Nanobody mutations against a CopG family transcriptional regulator

The target is a CopG family transcriptional regulator from Alphaproteobacteria.

Target sequence: MTASTTMTIRLDPQVKDKLGRLAQGTRRSRSFLAGEAVGAYVDRELAIIEGIQRGLADMEAGRTVPHEEAMAELQAVIDAASDTPA

Starting nanobody, numbered sequentially along the chain: QVQLQESGGGLVQAGGSLRLSCAASGSGVTFIAMGWYRQAPGKEREQVAGILLNGGTNYADSVKGRFTISRDNDTVYLQMNSLKPEDTAVYYCAALTLTTAGRRRLDFYWGQGTQVTVSS

Predicted structure:
């Protein structure tokens, strides 16, 4: 079982209004939707960063600055991961 | 704008120690990897040490056991012990960045370099 926690954030009033309209339309609470959105964002960001770090570790025995061709390959992986639906 | 500021180079006797520092700054990027290169007169540039955001480290064979890379946020350090005349070079900080928003782009940057001279 996972305990939950809280935090307070400041939102653009228009974003808060849109969140309220979405909550009403989907019959979900605002807190539930916000939690899902933050979780998805954090999961995606960490996956991108960790994927790059793994790729670097696999290249040149973990060297930190790859050759230009390796940079292009890593960039392509980033582009593909950034287009992946949540 | 990404900037890398090196410090800590100088002249030292063989067997001595130096500690290099590199402070990285830049808005809108994450520094996912940082490290050090060096270039001695008449030689090719070589990677000396690197450190990833997750803490993984890598060293050139010629410096293993003598040099230690470490990282505190966006500042990277190179502790150089048991220095030899062949360690004489210009040492360059290097960083790999990922933009934090919009189209995600990977870029790399170097500092201006700091001279390390090891006398016999």
């Amino acid at each position: 079982m996972t305990a939950s926690t809280t935090m307070t954030i400041r939102l653009d009033p228009q974003v808060k209004d849109k969140l309220g309209r979405l909550a009403q339309g989907t019959r979900r609470s605002r807190s539930f939707l916000a939690g899902e959105a933050v979780g998805a964002y954090v999961d995606r960001e960490l996956a991108i960063i960790e994927g790059i770090q793994r790729g670097l570790a696999d290249m040149e025995a973990g060297r930190t600055v790859p050759h230009e061709e390796a940079m292009a390959e890593l960039q392509a992986v980033i582009d593909a991961a950034s287009d992946t639906p949540a | 704008q990404v900037q890398l500021q090196e410090s800590g180079g100088g002249l030292v006797q063989a067997g001595g120690s130096l500690r290099l520092s590199c402070a990285a700054s830049g808005s809108g990027v994450t520094f996912i990897a940082m490290g050090w290169y060096r270039q001695a007169p008449g030689k090719e540039r070589e990677q000396v040490a690197g450190i990833l955001l997750n803490g993984g480290t890598n060293y050139a064979d010629s410096v293993k056991g003598r040099f230690t890379i470490s990282r505190d946020n966006d500042t990277v350090y190179l502790q150089m012990n048991s220095l030899k005349p062949e360690d004489t070079a210009v040492y360059y900080c290097a960083a790999l960045t990922l933009t934090t928003a919009g189209r995600r782009r990977l870029d790399f940057y170097w500092g201006q370099g700091t001279q390390v001279t090891v006398s016999s």

All structures and binding outcomes here come from prediction rather than measurement.

1. What happens to predicted affinity when the starting binder gets serine in place of Asn58 (CDR2) and tyrosine in place of Leu98 (CDR3)? It holds about steady. Ser58 hydrogen-bonds to the backbone of target Gly62, which Asn58 rested against. Tyr98 keeps leucine's contacts with target Ile52 and Ile78, adds Ile48 and Ile49, and hydrogen-bonds to Glu45. The extra contacts bring no clear gain, so the starting design remains the template, the best design so far.

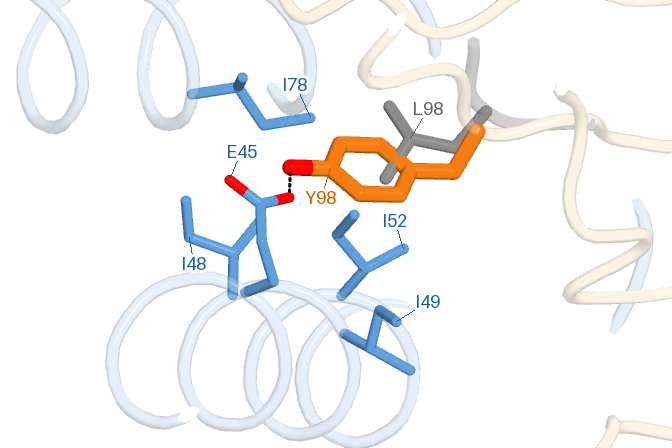
Tyrosine (orange) in place of Leu98 (gray), with target Glu45, Ile48, Ile49, Ile52 and Ile78 (blue). Dashes in these pictures mark polar contacts in a single prediction; the text follows the consensus of the predictions, so the two can differ.

2. Would arginine in place of Ile51 (CDR2) and lysine in place of Leu96 (CDR3) make a stronger or a weaker candidate? Weaker, the prediction suggests. Ile51 only grazes target Thr64, but Leu96 lies against target Leu56 and Met71, greasy neighbors that probably suit a charge poorly. No reliable complex emerges to confirm this.

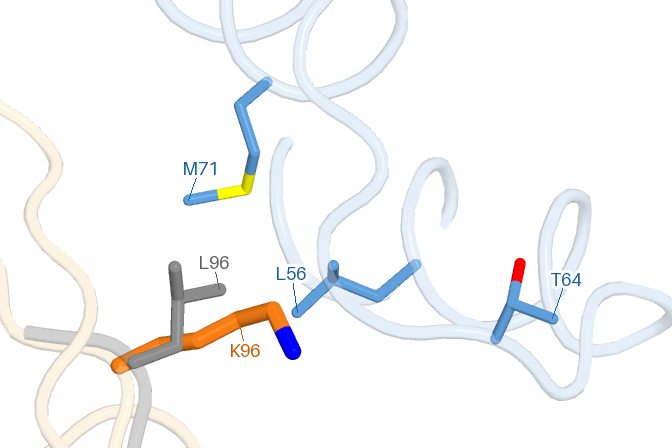
Lysine in place of Leu96, with target Leu56, Thr64 and Met71.

3. What do alanine in place of Gly50 (CDR2) and tyrosine in place of Leu106 (CDR3) do to the modelled strength of the complex? They weaken it greatly. Gly50 sits at the edge of target Thr64, while Leu106 nestles among target Ile52, Met71, Leu74 and Ile78. Either larger side chain might crowd its site, though the candidate's placement is too uncertain to tell.

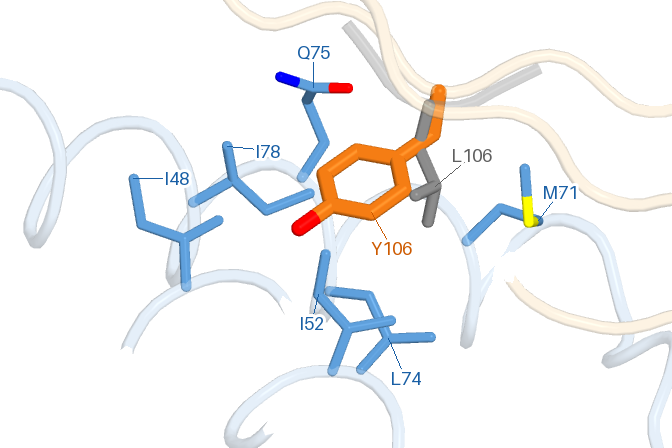
Tyrosine in place of Leu106, laid onto the template's pose, with target Ile52, Met71, Leu74 and Ile78.

4. Is the binder improved by arginine in place of Ile32 (CDR1) and isoleucine in place of Leu98? It appears not; predicted binding worsens. Both original residues touch target Ile52, and Leu98 also reaches Ile78. A charge or a differently branched chain could disturb this nonpolar patch, but the new contacts cannot be modelled with confidence.

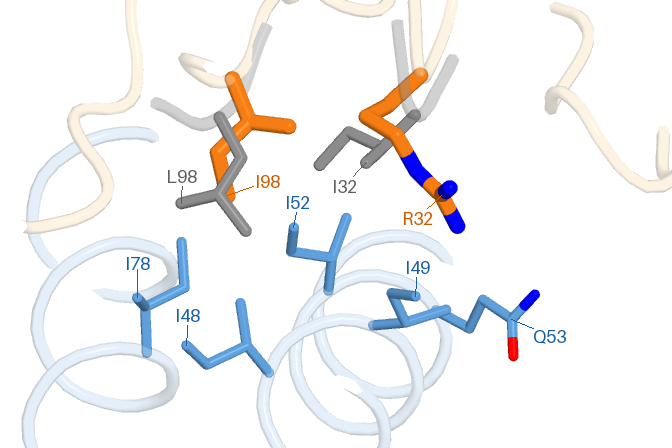
Arginine in place of Ile32 and isoleucine in place of Leu98, with target Ile49, Ile52 and Ile78.

5. In what direction, if any, would proline in place of Leu98 and isoleucine in place of Arg104 (CDR3) move predicted binding? Sharply downward. Isoleucine cannot reproduce Arg104's salt bridge to target Glu45, and proline may bend the loop away from target Ile52 and Ile78. Both explanations are tentative, since no dependable pose results.

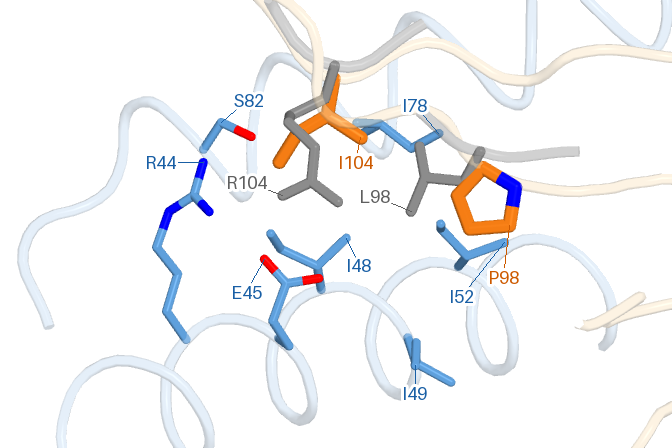
Proline in place of Leu98 and isoleucine in place of Arg104, with target Glu45, Ile52 and Ile78.

6. What happens to predicted affinity with serine in place of Asp107 and tyrosine in place of Phe108, both in CDR3? It rises greatly. Tyr108 keeps phenylalanine's contact with target Val65 and adds Met71, which position 107 only brushes before and after. The binder's Met34 and Gln47 gain backbone-involving hydrogen bonds with target Thr64, and its Leu96 meets target Pro66. The pair may seat the binder better along this loop, though neither mutation can take sole credit. This candidate becomes the template.

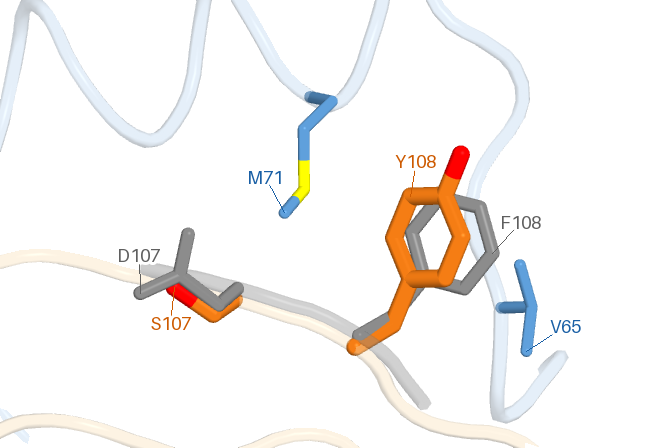
Serine in place of Asp107 and tyrosine in place of Phe108, with target Val65 and Met71.

7. Would isoleucine in place of Thr30 (CDR1) and tyrosine in place of Leu98 make a stronger or a weaker candidate? Stronger, it seems from the prediction. Thr30 has no stable partner, whereas Ile30 leans on target Ile49. Tyr98 again extends leucine's reach to target Ile48 and Ile49 and hydrogen-bonds to Glu45, a plausible fit for a ring with a polar tip. The binder's Arg104 also gains a hydrogen bond to target Ser82. Tyr98 brought no gain in the first candidate, so the benefit may depend on Ile30 or the other differences. Both mutations join the template.

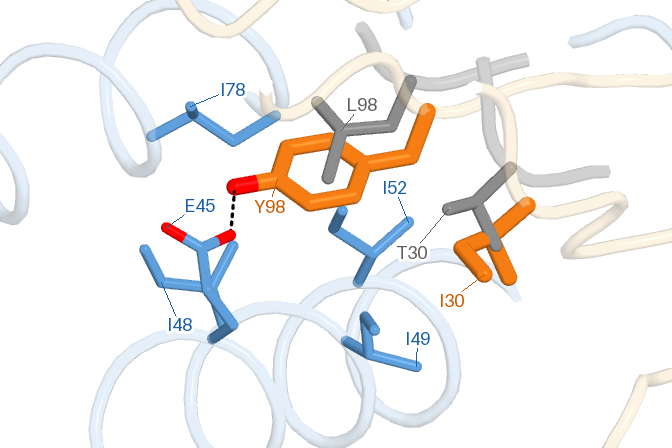
Isoleucine in place of Thr30 and tyrosine in place of Leu98, with target Glu45, Ile48, Ile49, Ile52 and Ile78.

8. What do lysine in place of Ile32 and proline in place of Leu52 (CDR2) do to the complex? They weaken it severely in the prediction. In the template, Ile32 covers target Ile49 and Ile52, and Leu52 meets target Leu56. Lysine brings charge to a nonpolar site and proline constrains the backbone, but without a trustworthy pose the cause stays open.

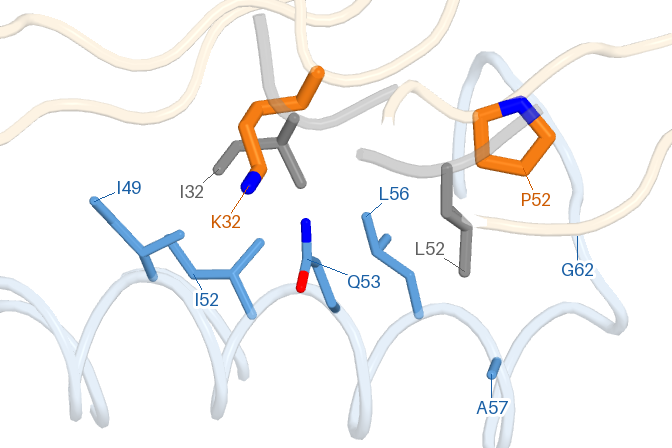
Lysine in place of Ile32 and proline in place of Leu52, with target Ile49, Ile52 and Leu56.

9. Is the binder improved by glycine in place of Ala33 (CDR1) and tyrosine in place of Leu52? It appears not; predicted binding is much worse. Gly33 largely gives up alanine's contact with target Thr64. Tyr52 still meets target Leu56 and adds hydrogen bonds to the backbone of Gly62 and Arg63, yet the binder's Met34 and Gln47 each lose a bond to target Thr64. The ring may win its contacts at its neighbors' expense.

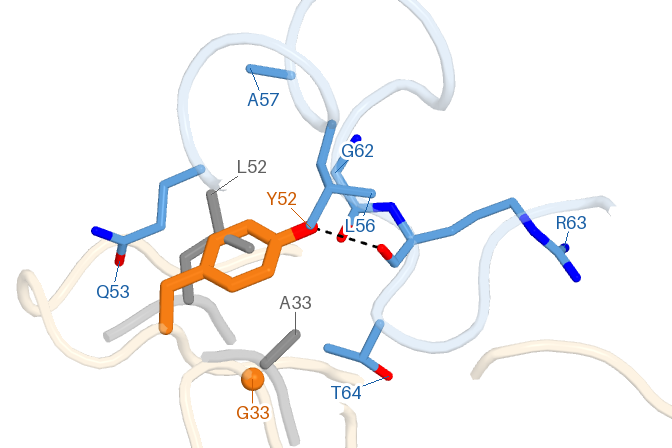
Glycine in place of Ala33 and tyrosine in place of Leu52, with target Leu56, Gly62, Arg63 and Thr64.

10. In what direction, if any, would serine in place of Leu52 and phenylalanine in place of Ala94 (CDR3) move predicted binding? Far downward. Ser52 loses target Leu56, probably being too short. Phe94 presses on target Val65, which alanine only skims, and the binder's Met34 loses its backbone bond to target Thr64. The ring may push that loop away.

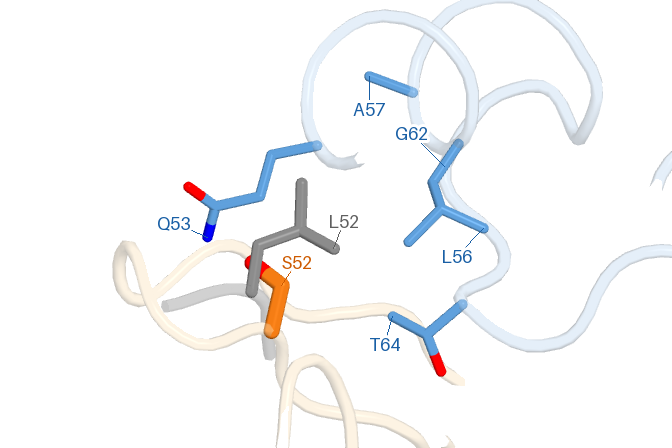
Serine in place of Leu52, with target Leu56 and Thr64.

11. What happens to predicted affinity with aspartate in place of Asn54 (CDR2) and asparagine in place of Tyr98? It falls. Asp54 keeps its backbone bond to target Gln53 but loses asparagine's side-chain bond. Asn98 touches only target Ile52, giving up Glu45, Ile48, Ile49 and Ile78. A small polar residue probably leaves too much of that patch uncovered.

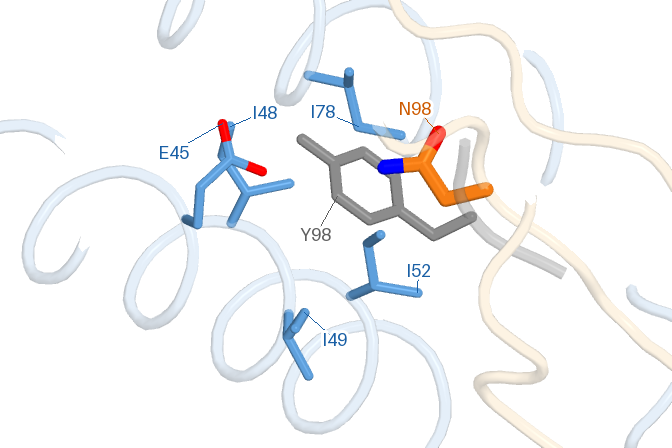
Asparagine in place of Tyr98, with target Glu45, Ile48, Ile49, Ile52 and Ile78.

12. Would valine in place of Ile32 and leucine in place of Asn58 make a stronger or a weaker candidate? Much weaker, by prediction. The shorter Val32 keeps target Ile52 and gains a backbone bond to Gln53 but loses Ile49. Leu58 rests on target Gly62 and Arg63, yet its side chain cannot form the hydrogen bond to the Gly62 backbone that Asn58 makes in the template. Either loss could matter.

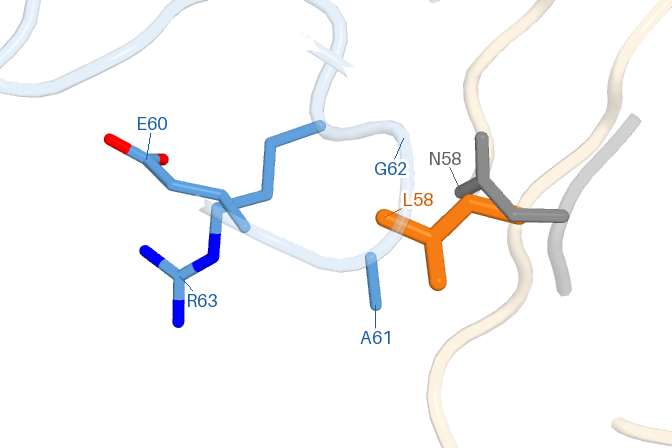
Leucine in place of Asn58, with target Gly62 and Arg63.

13. What do serine in place of Gly35 (CDR1) and alanine in place of Leu52 do to the modelled complex? They weaken it greatly. Gly35's faint contact with target Thr64 and Leu52's contact with target Leu56 both vanish, and the binder's Met34 and Gln47 each lose a bond to target Thr64. Like serine, alanine seems too small for position 52.

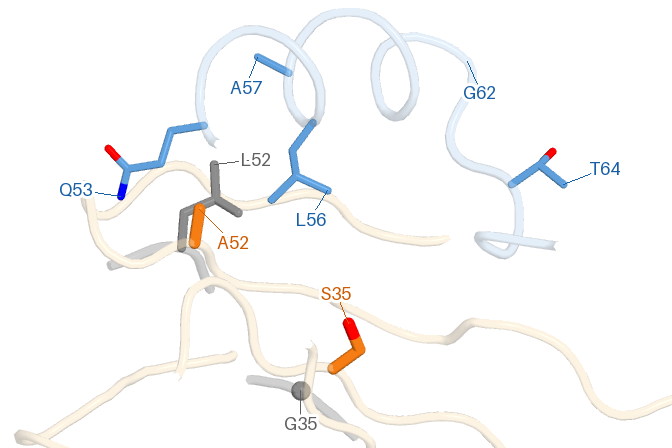
Serine in place of Gly35 and alanine in place of Leu52, with target Leu56 and Thr64.

14. Is the binder improved by lysine in place of Leu53 (CDR2) and glutamine in place of Arg104? It appears not; predicted binding drops steeply. Lys53 loses leucine's backbone bond to target Gln53. Gln104 has no lasting contact, whereas arginine pairs with target Glu45, bonds to Gln75 and Ser82, and lies along Ile48 and Ile78. Arginine's length and charge may both count.

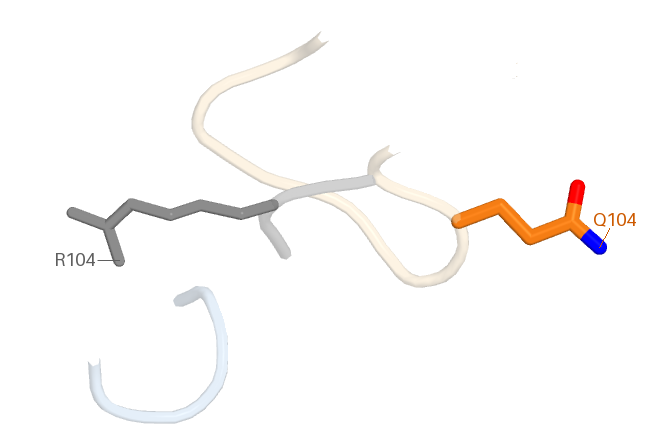
Glutamine in place of Arg104, with the template laid onto the new pose and no target residue near enough to draw.

15. In what direction, if any, would glutamine in place of Ala94 and isoleucine in place of Leu106 move predicted binding? Steeply downward. Ile106 keeps target Met71, Leu74 and Ile78 but misses Ile52, suggesting that branching matters. Gln94, like phenylalanine before it, presses on target Val65, and the binder's Met34 again loses its bond to target Thr64.

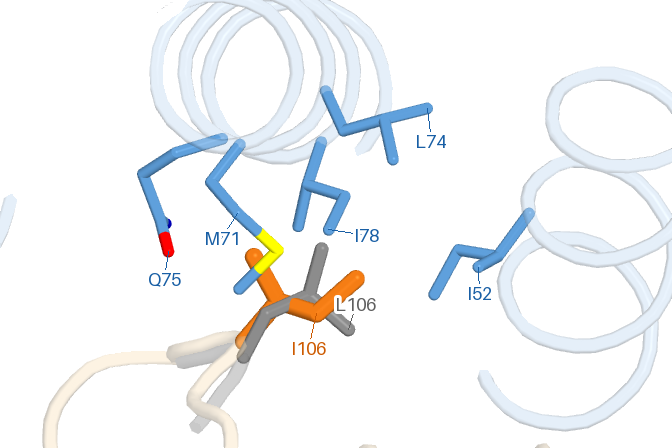
Isoleucine in place of Leu106, with target Ile52, Met71, Leu74 and Ile78.

16. What happens to predicted affinity with tryptophan in place of Leu96 and methionine in place of Tyr108? It falls a long way. Trp96 keeps target Met71 but loses Leu56 and Pro66, while Met108 loses target Val65 and scarcely reaches Met71. The binder's framework Tyr37 also loses its bond to the target's Val65 backbone. Both replacements are nonpolar, so shape is the likelier problem.

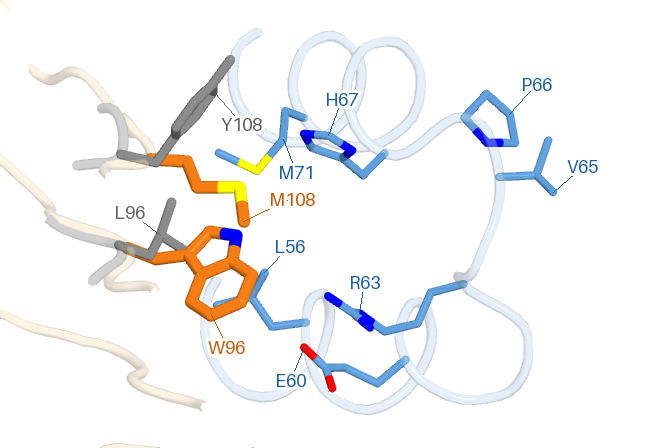
Tryptophan in place of Leu96 and methionine in place of Tyr108, with target Leu56, Val65, Pro66 and Met71.

17. Would glutamine in place of Leu53 and histidine in place of Tyr98 make a stronger or a weaker candidate? Far weaker, the prediction indicates. Leu53 bonds to target Gln53 through its backbone, so its side chain's role is unclear. Histidine, smaller and more polar than tyrosine, may cover the target's isoleucines poorly, but no convincing pose is available to check.

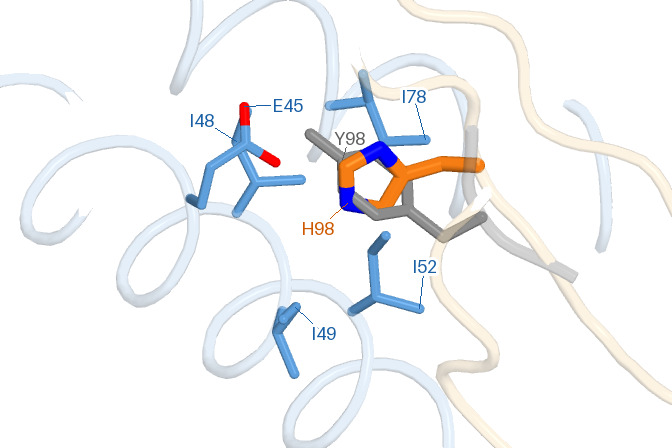
Histidine in place of Tyr98, with target Glu45, Ile48, Ile49, Ile52 and Ile78.

18. What do threonine in place of Ile32 and isoleucine in place of Asn58 do to the complex? They greatly weaken it in the model. Like valine, Thr32 keeps target Ile52 and bonds through its backbone to Gln53 but loses Ile49. Ile58 trades the hydrogen bond to target Gly62 for contact with Ala61. The pattern suggests a need for reach at 32, polarity at 58, or both.

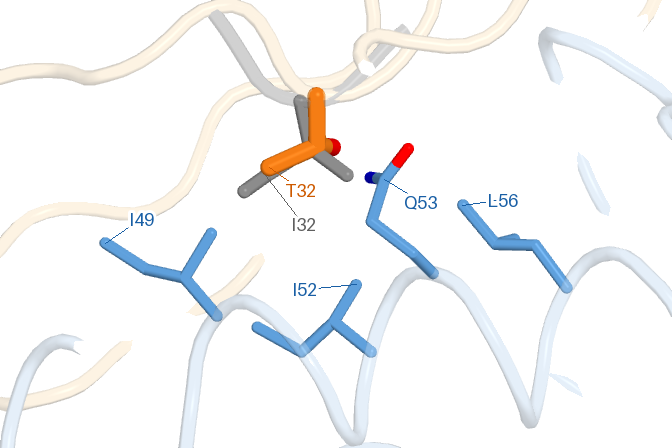
Threonine in place of Ile32, with target Ile49, Ile52 and Gln53.

19. Is the binder improved by arginine in place of Tyr98 and aspartate in place of Arg104? It appears not; predicted binding is far worse. Arg98 forms a salt bridge with target Glu45, and Asp104 forms one with target Arg44, a like charge near the old arginine. However, position 98 loses its isoleucine contacts, and 104 loses target Glu45, Ile48 and Ser82. Charge pairing apparently cannot replace that coverage.

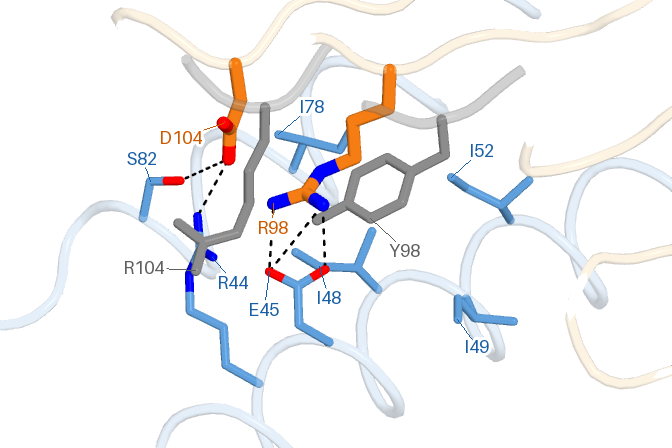
Arginine in place of Tyr98 and aspartate in place of Arg104, with target Arg44, Glu45, Ile48, Ile52 and Ile78.

The best design is the seventh candidate, carrying Ile30, Tyr98, Ser107 and Tyr108. It is predicted to bind far better than the starting design, with moderate confidence in the interface.

Final sequence: QVQLQESGGGLVQAGGSLRLSCAASGSGVIFIAMGWYRQAPGKEREQVAGILLNGGTNYADSVKGRFTISRDNDTVYLQMNSLKPEDTAVYYCAALTYTTAGRRRLSYYWGQGTQVTVSS

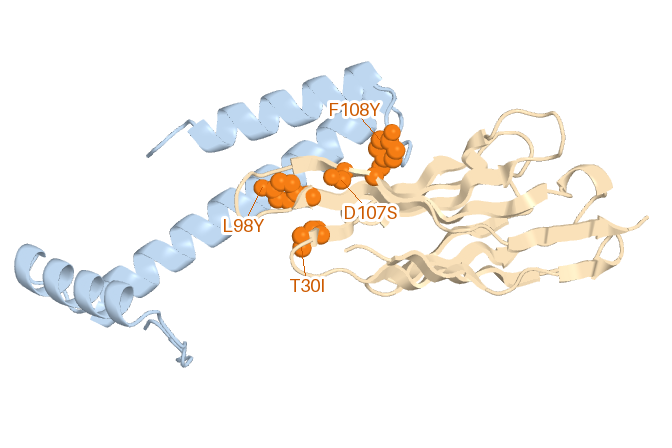
The final complex, with the target pale blue, the binder pale orange and side chains that differ from the start as orange spheres.

The predictions favor close-fitting nonpolar cover for the target's helices, although every mutation was tried in a pair, so single preferences are inferences. On the binder, that means isoleucine at 30 and 32 against target Ile49, leucine at 52 and 96 against target Leu56, and leucine at 106 among target Ile52, Met71, Leu74 and Ile78. Tyr98 spans the target's isoleucine patch and shares Glu45 with the binder's Arg104, while Tyr108, paired with Ser107, bridges target Val65 and Met71.

The target's loop from Gly62 to Val65 favors hydrogen bonds, supplied by the binder's Met34 backbone, Tyr37, Gln47 and Asn58, and the binder's Asn54 does the same for target Gln53. The predictions argue against charges at 32, 96 or 98, proline at 52 or 98, bulk at 94, a resized side chain at 52, nonpolar residues at 58 and the loss of Arg104.